# Mutating a nanobody against CorA

The target was the magnesium and cobalt transport protein CorA from *Myroides marinus*.

Target sequence: MAQNEKDRLYWLIEQYLSNKVDAWKFCNEFFTLYNINLDLNKLSVFELSVFDKLDDIVSRYTNVKEDLIKYPNAYYDDKTLKQIVLETKLILEKENSK

Starting nanobody, numbered sequentially along the chain: QVQLVESGGGLVQAGGSLRLSCAASGFTFSIASVHWYRQAPGKEREWVAAINSIRGTTHYADSVKGRFTISRDNAKNTVYLQMNSLKPEDTAVYYCNVRVFSPYSDNSYYWGQGTQVTVSS

In silico complex, binder last:
Amino acid sequence: MAQNEKDRLYWLIEQYLSNKVDAWKFCNEFFTLYNINLDLNKLSVFELSVFDKLDDIVSRYTNVKEDLIKYPNAYYDDKTLKQIVLETKLILEKENSK
Amino acid sequence: QVQLVESGGGLVQAGGSLRLSCAASGFTFSIASVHWYRQAPGKEREWVAAINSIRGTTHYADSVKGRFTISRDNAKNTVYLQMNSLKPEDTAVYYCNVRVFSPYSDNSYYWGQGTQVTVSS
């Protein structure tokens, strides 16, 4: 169960970067997996630090263009989300290839 | 059904402190983040601070960094804004705003009614 949940985080990253899920769906699913379902004791300290940074972006993501224009420091847009998810993947791949 | 109630506003002299509260009720979905905004007379509403609901990561507008602290008490479903070293420029109606994830809609926001903060010189 915990291994499957962790594998699902990695799978979700691939789904988003492959354009199989959109930004809103990625954020919703990531939030649920990481913050609600997953036993965080099953993640390494490194994985926690990386996913905590991604969680901060996810928690303040919006696709409401009016809010992005009015409050650029409050929210993250699709571009920033994609950039951070890609960086997350690359950092994790580098660490896991040791 | 969903309610956000701000409280703790009032009149305070420059240099003083106030603590605002935002009490949330009626939510059946997970709150992703809680934000404070403010709007001064004749000005556009501006973002002040945010806290991520589960992990508690905080962020601040440059104009309030070092003076304001956002925090939460999950047992009370309440978010606080501790405002120290208040300036007349901080005079505004302060609004609580929550962002939720819902399976039924993209990006849902809920607003409170606002609480007035007046800082006299």

All structures and outcomes here were computed, and none was checked by experiment.

## 1. A32Y + N107L

This candidate scored far below the starting design. The binder's Ala32, in CDR1, had rested against target Ser59, while Asn107, in CDR3, had touched target Trp24 and hydrogen-bonded to Asn63. Leucine cannot make that side-chain bond, and tyrosine needs much more room than alanine. No reliable binding mode emerged, so the two effects could not be separated.

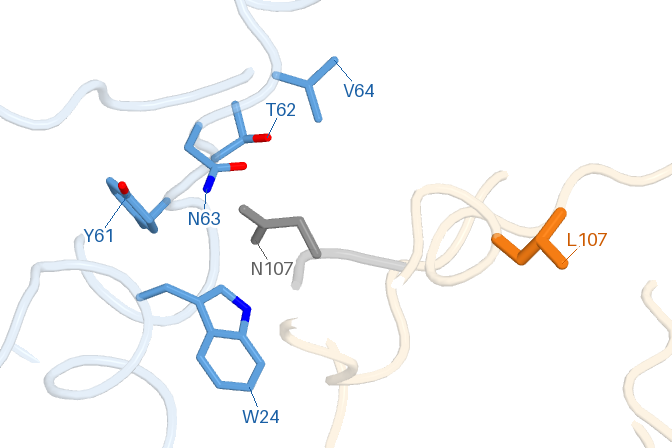
N107L near target Trp24, Tyr61 and Asn63, with the old side chain gray, the new one orange and target residues blue. Only one of the repeated predictions is pictured each time, with dashes for its possible hydrogen bonds; the text goes by what most predictions agree on, which may be fewer bonds.

## 2. S33N + S102Q

Predicted binding was much weaker with this pair. The binder's Ser33 (CDR1) had hydrogen-bonded to the backbone of target Ser59, and Ser102 (CDR3) had grazed target Trp24 and Asn28. Both replacements were polar but longer, and either might have crowded the interface. The candidate could not be placed with confidence.

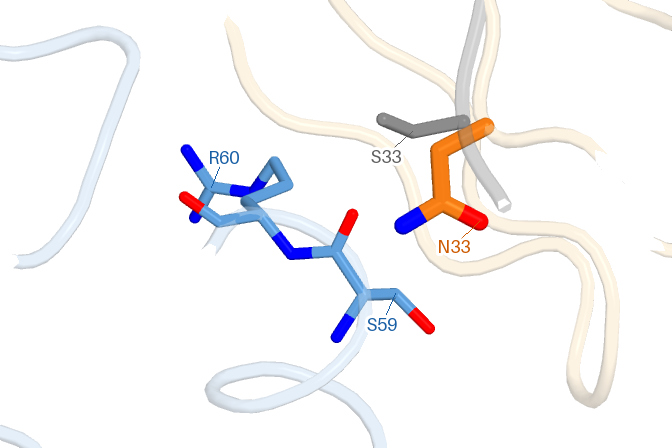
S33N beside target Ser59 and Arg60.

## 3. H59K

The calculation strongly disfavored H59K. In CDR2, the binder's His59 had lain against target Asp56 and Arg60, hydrogen-bonding to both. Histidine can donate and accept hydrogen bonds, whereas lysine only donates and may have been repelled by the arginine. No dependable complex was obtained.

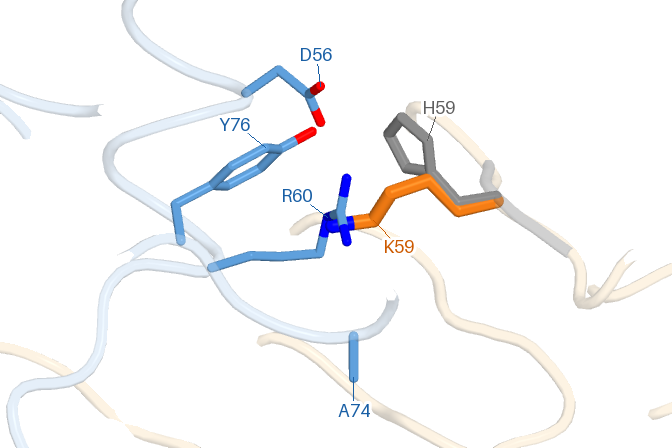
H59K with target Asp56 and Arg60.

## 4. A32Y + Y109I

These mutations were expected to enhance affinity, and the candidate became the best design so far. The binder shifted on the target. Its Tyr32 met target Phe31, an aromatic partner, where alanine had touched Ser59. In CDR3, Tyr109 had hydrogen-bonded to target Thr62 and contacted Val64 and Tyr75; the smaller Ile109 nestled against Thr62, Asp67 and Tyr75.

Binder Ile31 also replaced Ser30 against target Phe31. Binder Ser33 switched its hydrogen bond from target Ser59 to Asp55, while binder His35 left target Tyr75 and bonded to Ser59. This candidate alone could not apportion the credit.

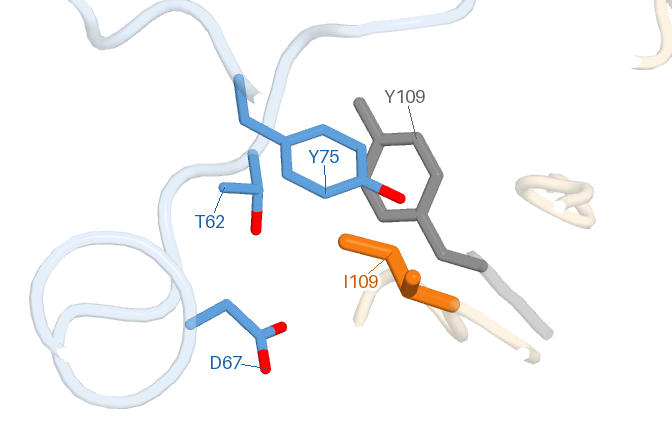
Y109I among target Thr62, Asp67 and Tyr75.

## 5. N97R + R99P

This CDR3 pair was predicted to weaken binding greatly, and it yielded no trustworthy pose. The binder's Asn97 had hydrogen-bonded to target Tyr75, while Arg99 had touched target Ser59 and Tyr61 and bonded to the latter's backbone. Proline cannot donate that bond, and arginine may have been too long for position 97.

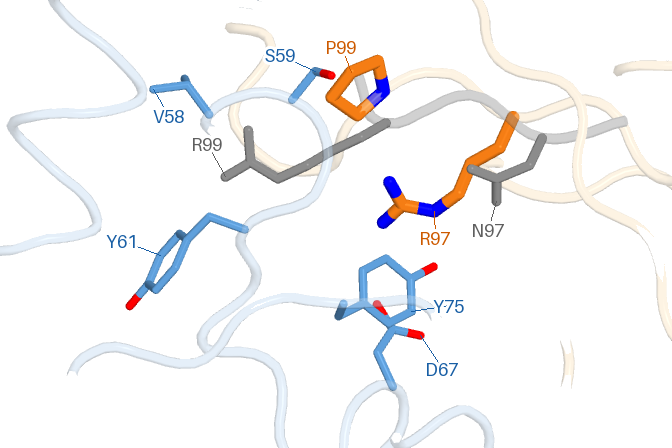
N97R + R99P near target Ser59, Tyr61 and Tyr75.

## 6. S53Q + N97V

The candidate scored far below the best design so far. The binder's Ser53 (CDR2) had hydrogen-bonded to target Asn35, and Asn97 to target Tyr75. Glutamine added bulk and valine removed a polar group, but with the placement uncertain, neither could be singled out.

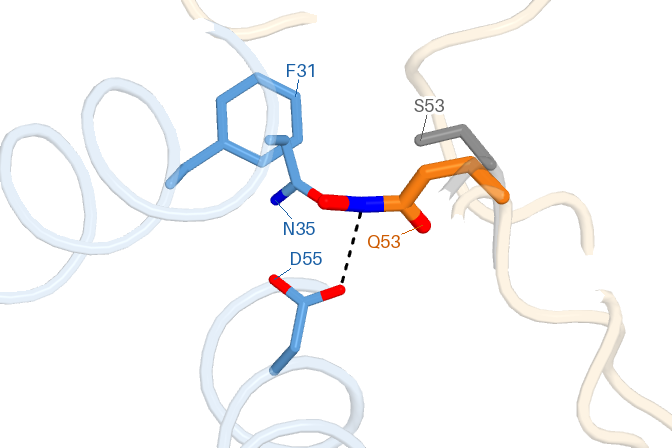
S53Q near target Phe31, Asn35 and Asp55.

## 7. N107D

N107D was expected to reduce affinity. The binder's Asn107 had only brushed target Trp24 and the loop from Tyr61 to Val64, and aspartate made no lasting contact. Binder Ile54 also lost touch with target Tyr34. In this setting, the added charge apparently found no partner.

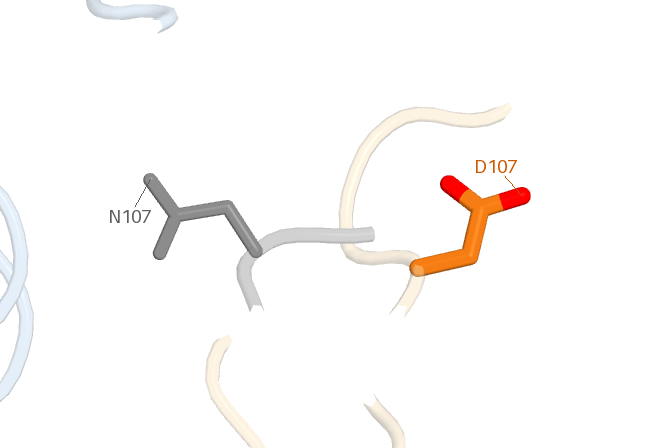
N107D, with no target residue close enough to be drawn.

## 8. S53L + H59N

Predicted binding was essentially unchanged, and the pair was not kept. The binder's Leu53 lost serine's bond to target Asn35. Its Asn59 only skimmed target Asp56, whereas histidine had leaned on both Lys53 and Asp56.

Binder Tyr32 gained contact and hydrogen bonds with target Asp55, perhaps offsetting these losses and three others: binder Ile31, Ser33 and Asn52 gave up their interactions with target Phe31, Asp55 and Asp52, respectively.

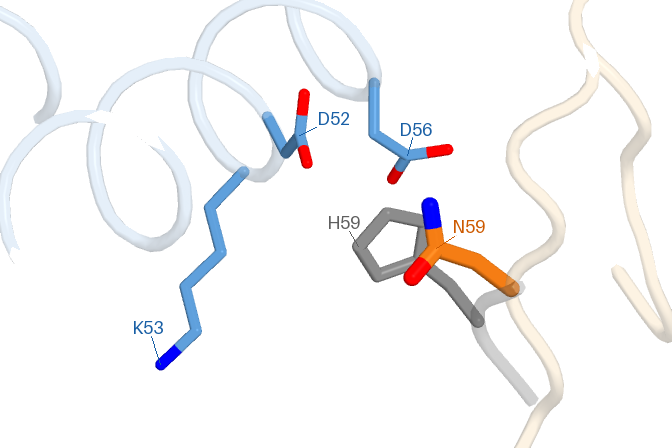
H59N beside target Asp52, Lys53 and Asp56.

## 9. R99K

R99K was predicted to strengthen binding and was carried forward. Like arginine, the binder's Lys99 touched target Ser59 and hydrogen-bonded to the backbone of Tyr61, but it also bonded to the backbone of Val58. Its compact ammonium group probably suited these carbonyls near the end of a helix better than the broad guanidinium had. Binder Ser33 lost its bond to target Asp55.

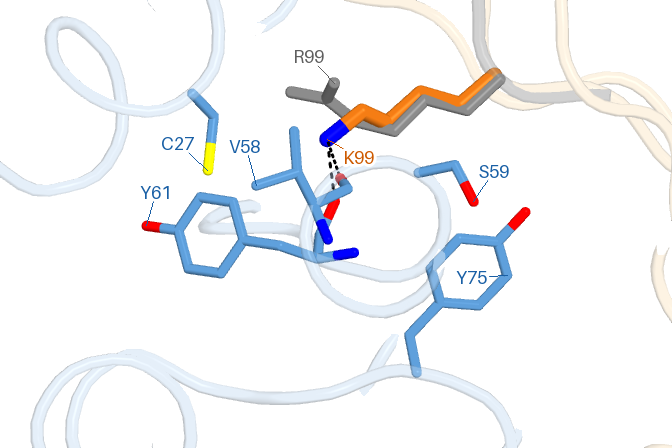
R99K with target Val58, Ser59 and Tyr61.

## 10. K99D + I109K

Predicted binding was far weaker, and no convincing complex formed in the calculation. Aspartate at binder position 99 could not donate lysine's bonds to the backbone of target Val58 and Tyr61. Lysine at 109 put a charge where isoleucine had fitted against target Thr62, Asp67 and Tyr75. Either mutation could have been responsible.

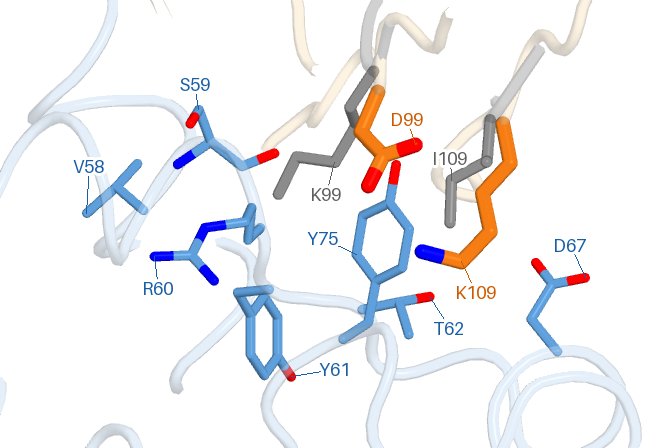
K99D + I109K near target Val58, Tyr61, Thr62, Asp67 and Tyr75.

## 11. Y32R + V98L

This pair was heavily disfavored by the calculation. Arginine removed the binder's aromatic ring from target Phe31. Val98, in CDR3, had made only glancing contact with target Tyr75, though a larger leucine might have disturbed the binder's own loop. The pose was too uncertain to distinguish these explanations.

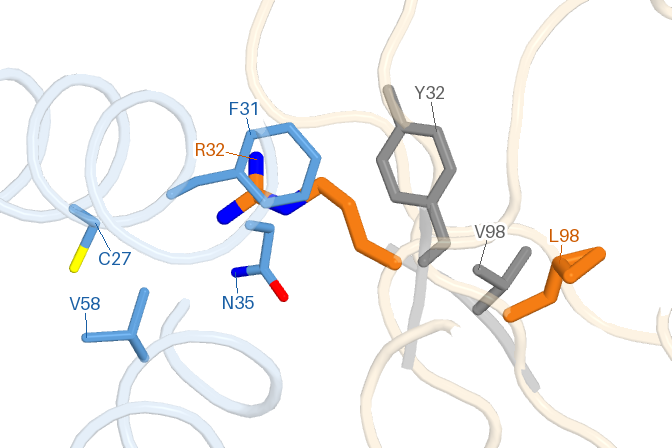
Y32R + V98L, with target Cys27, Phe31, Asn35 and Val58.

## 12. T57R + K99N

The candidate scored below the best design so far. In CDR2, Arg57 replaced threonine's hydrogen bond to target Asp52 with a salt bridge. Binder Asn99 bonded to the backbone of target Ser59 and Tyr61, instead of Val58 and Tyr61, and touched Tyr75. Binder Asn107 also gained a bond to the Tyr61 backbone. These reasonable-looking contacts did not explain the decline.

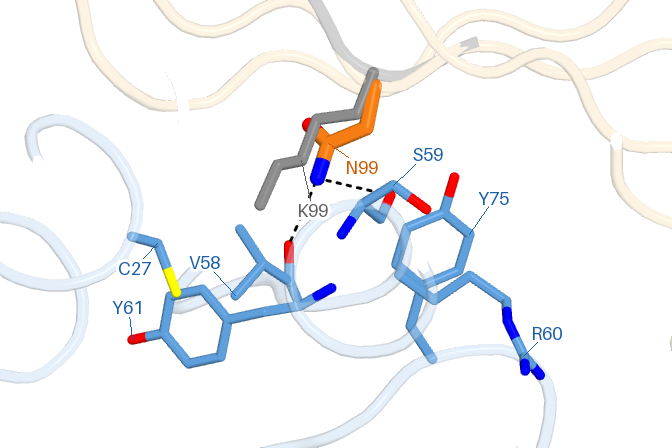
K99N among target Val58, Ser59, Tyr61 and Tyr75.

## 13. I109Y

Restoring tyrosine was expected to reduce affinity sharply. The binder's Tyr109 still touched target Thr62 and Tyr75 and added a bond to the Tyr61 backbone, but it lost contact with Asp67. Binder Asn97 also lost its bond to target Tyr75, suggesting that the larger ring disturbed its surroundings. This reversal isolated position 109 and supported isoleucine in this background.

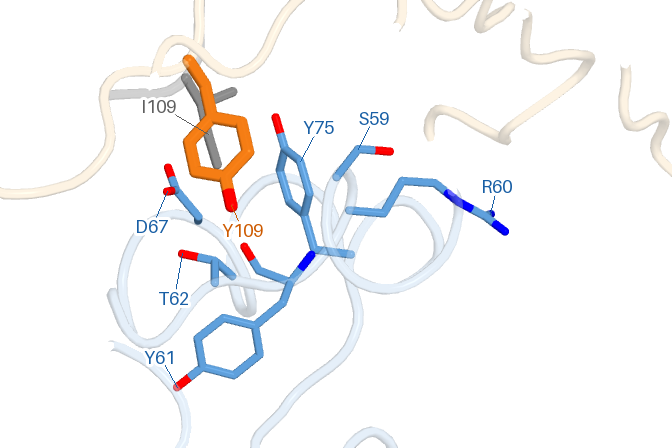
I109Y with target Tyr61, Thr62, Asp67 and Tyr75.

## 14. S102P

S102P scored far below the best design so far. Proline, like serine, only grazed target Trp24 and Asn28. Binder Ser33 even regained its bond to target Asp55, and binder Asn107 settled against target Trp24. The contacts did not account for the drop, although proline may have constrained CDR3 unfavorably.

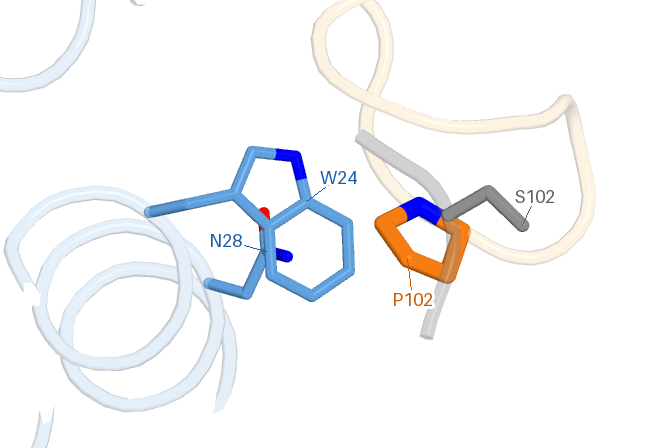
S102P near target Trp24 and Asn28.

## 15. S53G

The calculation favored S53G, which joined the best design so far. Glycine gave up serine's hydrogen bond to target Asn35 and made no steady contact itself, but binder Arg55 came to rest on target Tyr34. Glycine's backbone freedom may have helped CDR2 settle. The serine bond appeared dispensable, consistent with the neutral result of the candidate containing S53L.

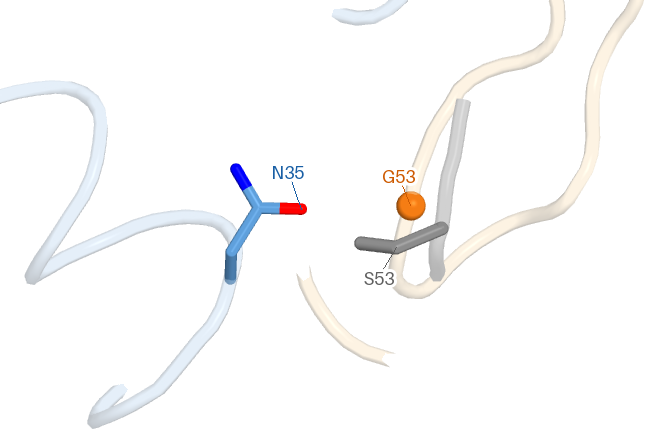
S53G beside target Asn35.

## 16. H35Q + N107D

Predicted binding was stronger, and both mutations were kept. In CDR1, Gln35 retained histidine's contact with target Arg60, but its flexible amide bonded to target Tyr75 instead of Ser59. By this stage, binder Asn107 was hydrogen-bonding to target Asn28, and aspartate preserved that bond.

Binder Ser33 and Phe101 gained interactions with target Ser59, binder Lys99 traded side-chain contact with target Tyr61 for Tyr75, and binder Trp111 left Tyr75. N107D had been disfavored alone in an earlier background, but H35Q was never tried alone, so their shares remained unknown.

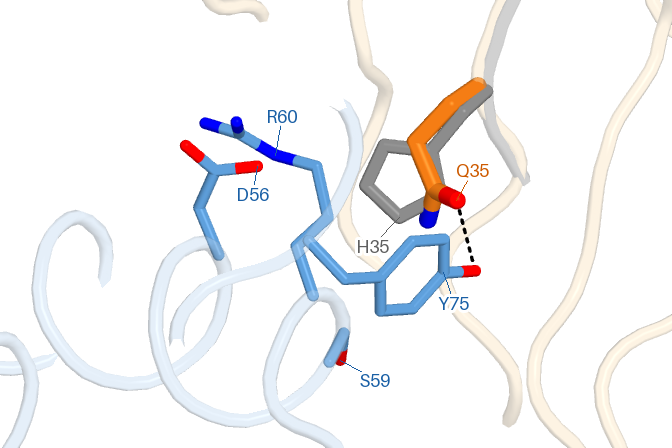
H35Q among target Ser59, Arg60 and Tyr75.

## The resulting design

The best design overall carried A32Y + H35Q + S53G + R99K + N107D + Y109I. It scored far above the start, with a confidently predicted interface.

Final sequence: QVQLVESGGGLVQAGGSLRLSCAASGFTFSIYSVQWYRQAPGKEREWVAAINGIRGTTHYADSVKGRFTISRDNAKNTVYLQMNSLKPEDTAVYYCNVKVFSPYSDDSIYWGQGTQVTVSS

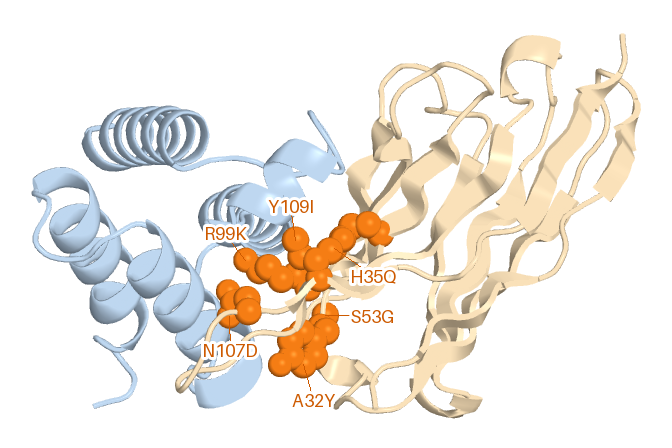
The final complex, with the target pale blue, the binder pale orange and side chains that differ from the start as orange spheres.

## What the predictions favored against CorA

The predictions favored hydrophobic and aromatic cover for the target's helical Phe31, supplied by binder Ile31, Tyr32 and Phe101. Around target Tyr75, they favored a compact, nonpolar Ile109, with the amides of binder Gln35 and Asn97 as hydrogen-bond partners. At binder position 99, lysine was preferred to arginine, donating bonds to the backbone of target Val58 and Tyr61.

In CDR2, the favored design had a flexible Gly53, a positive Arg55 and a hydroxyl-bearing Thr57, the last two engaging target Asp52, while His59 lay against target Lys53 and Asp56. Framework residues Tyr37, Glu44, Arg45 and Trp111 met the target loop from Tyr71 to Ala74, though they were never varied.

The clearest binder mutations to avoid were lysine at 59, proline at 102 and a return to tyrosine at 109, each strongly disfavored alone. Replacing Asn97 or removing lysine from 99 also fared poorly, though only in pairs, and aspartate at 107 appeared to depend on context. An added hydrogen bond or salt bridge did not by itself ensure stronger predicted binding.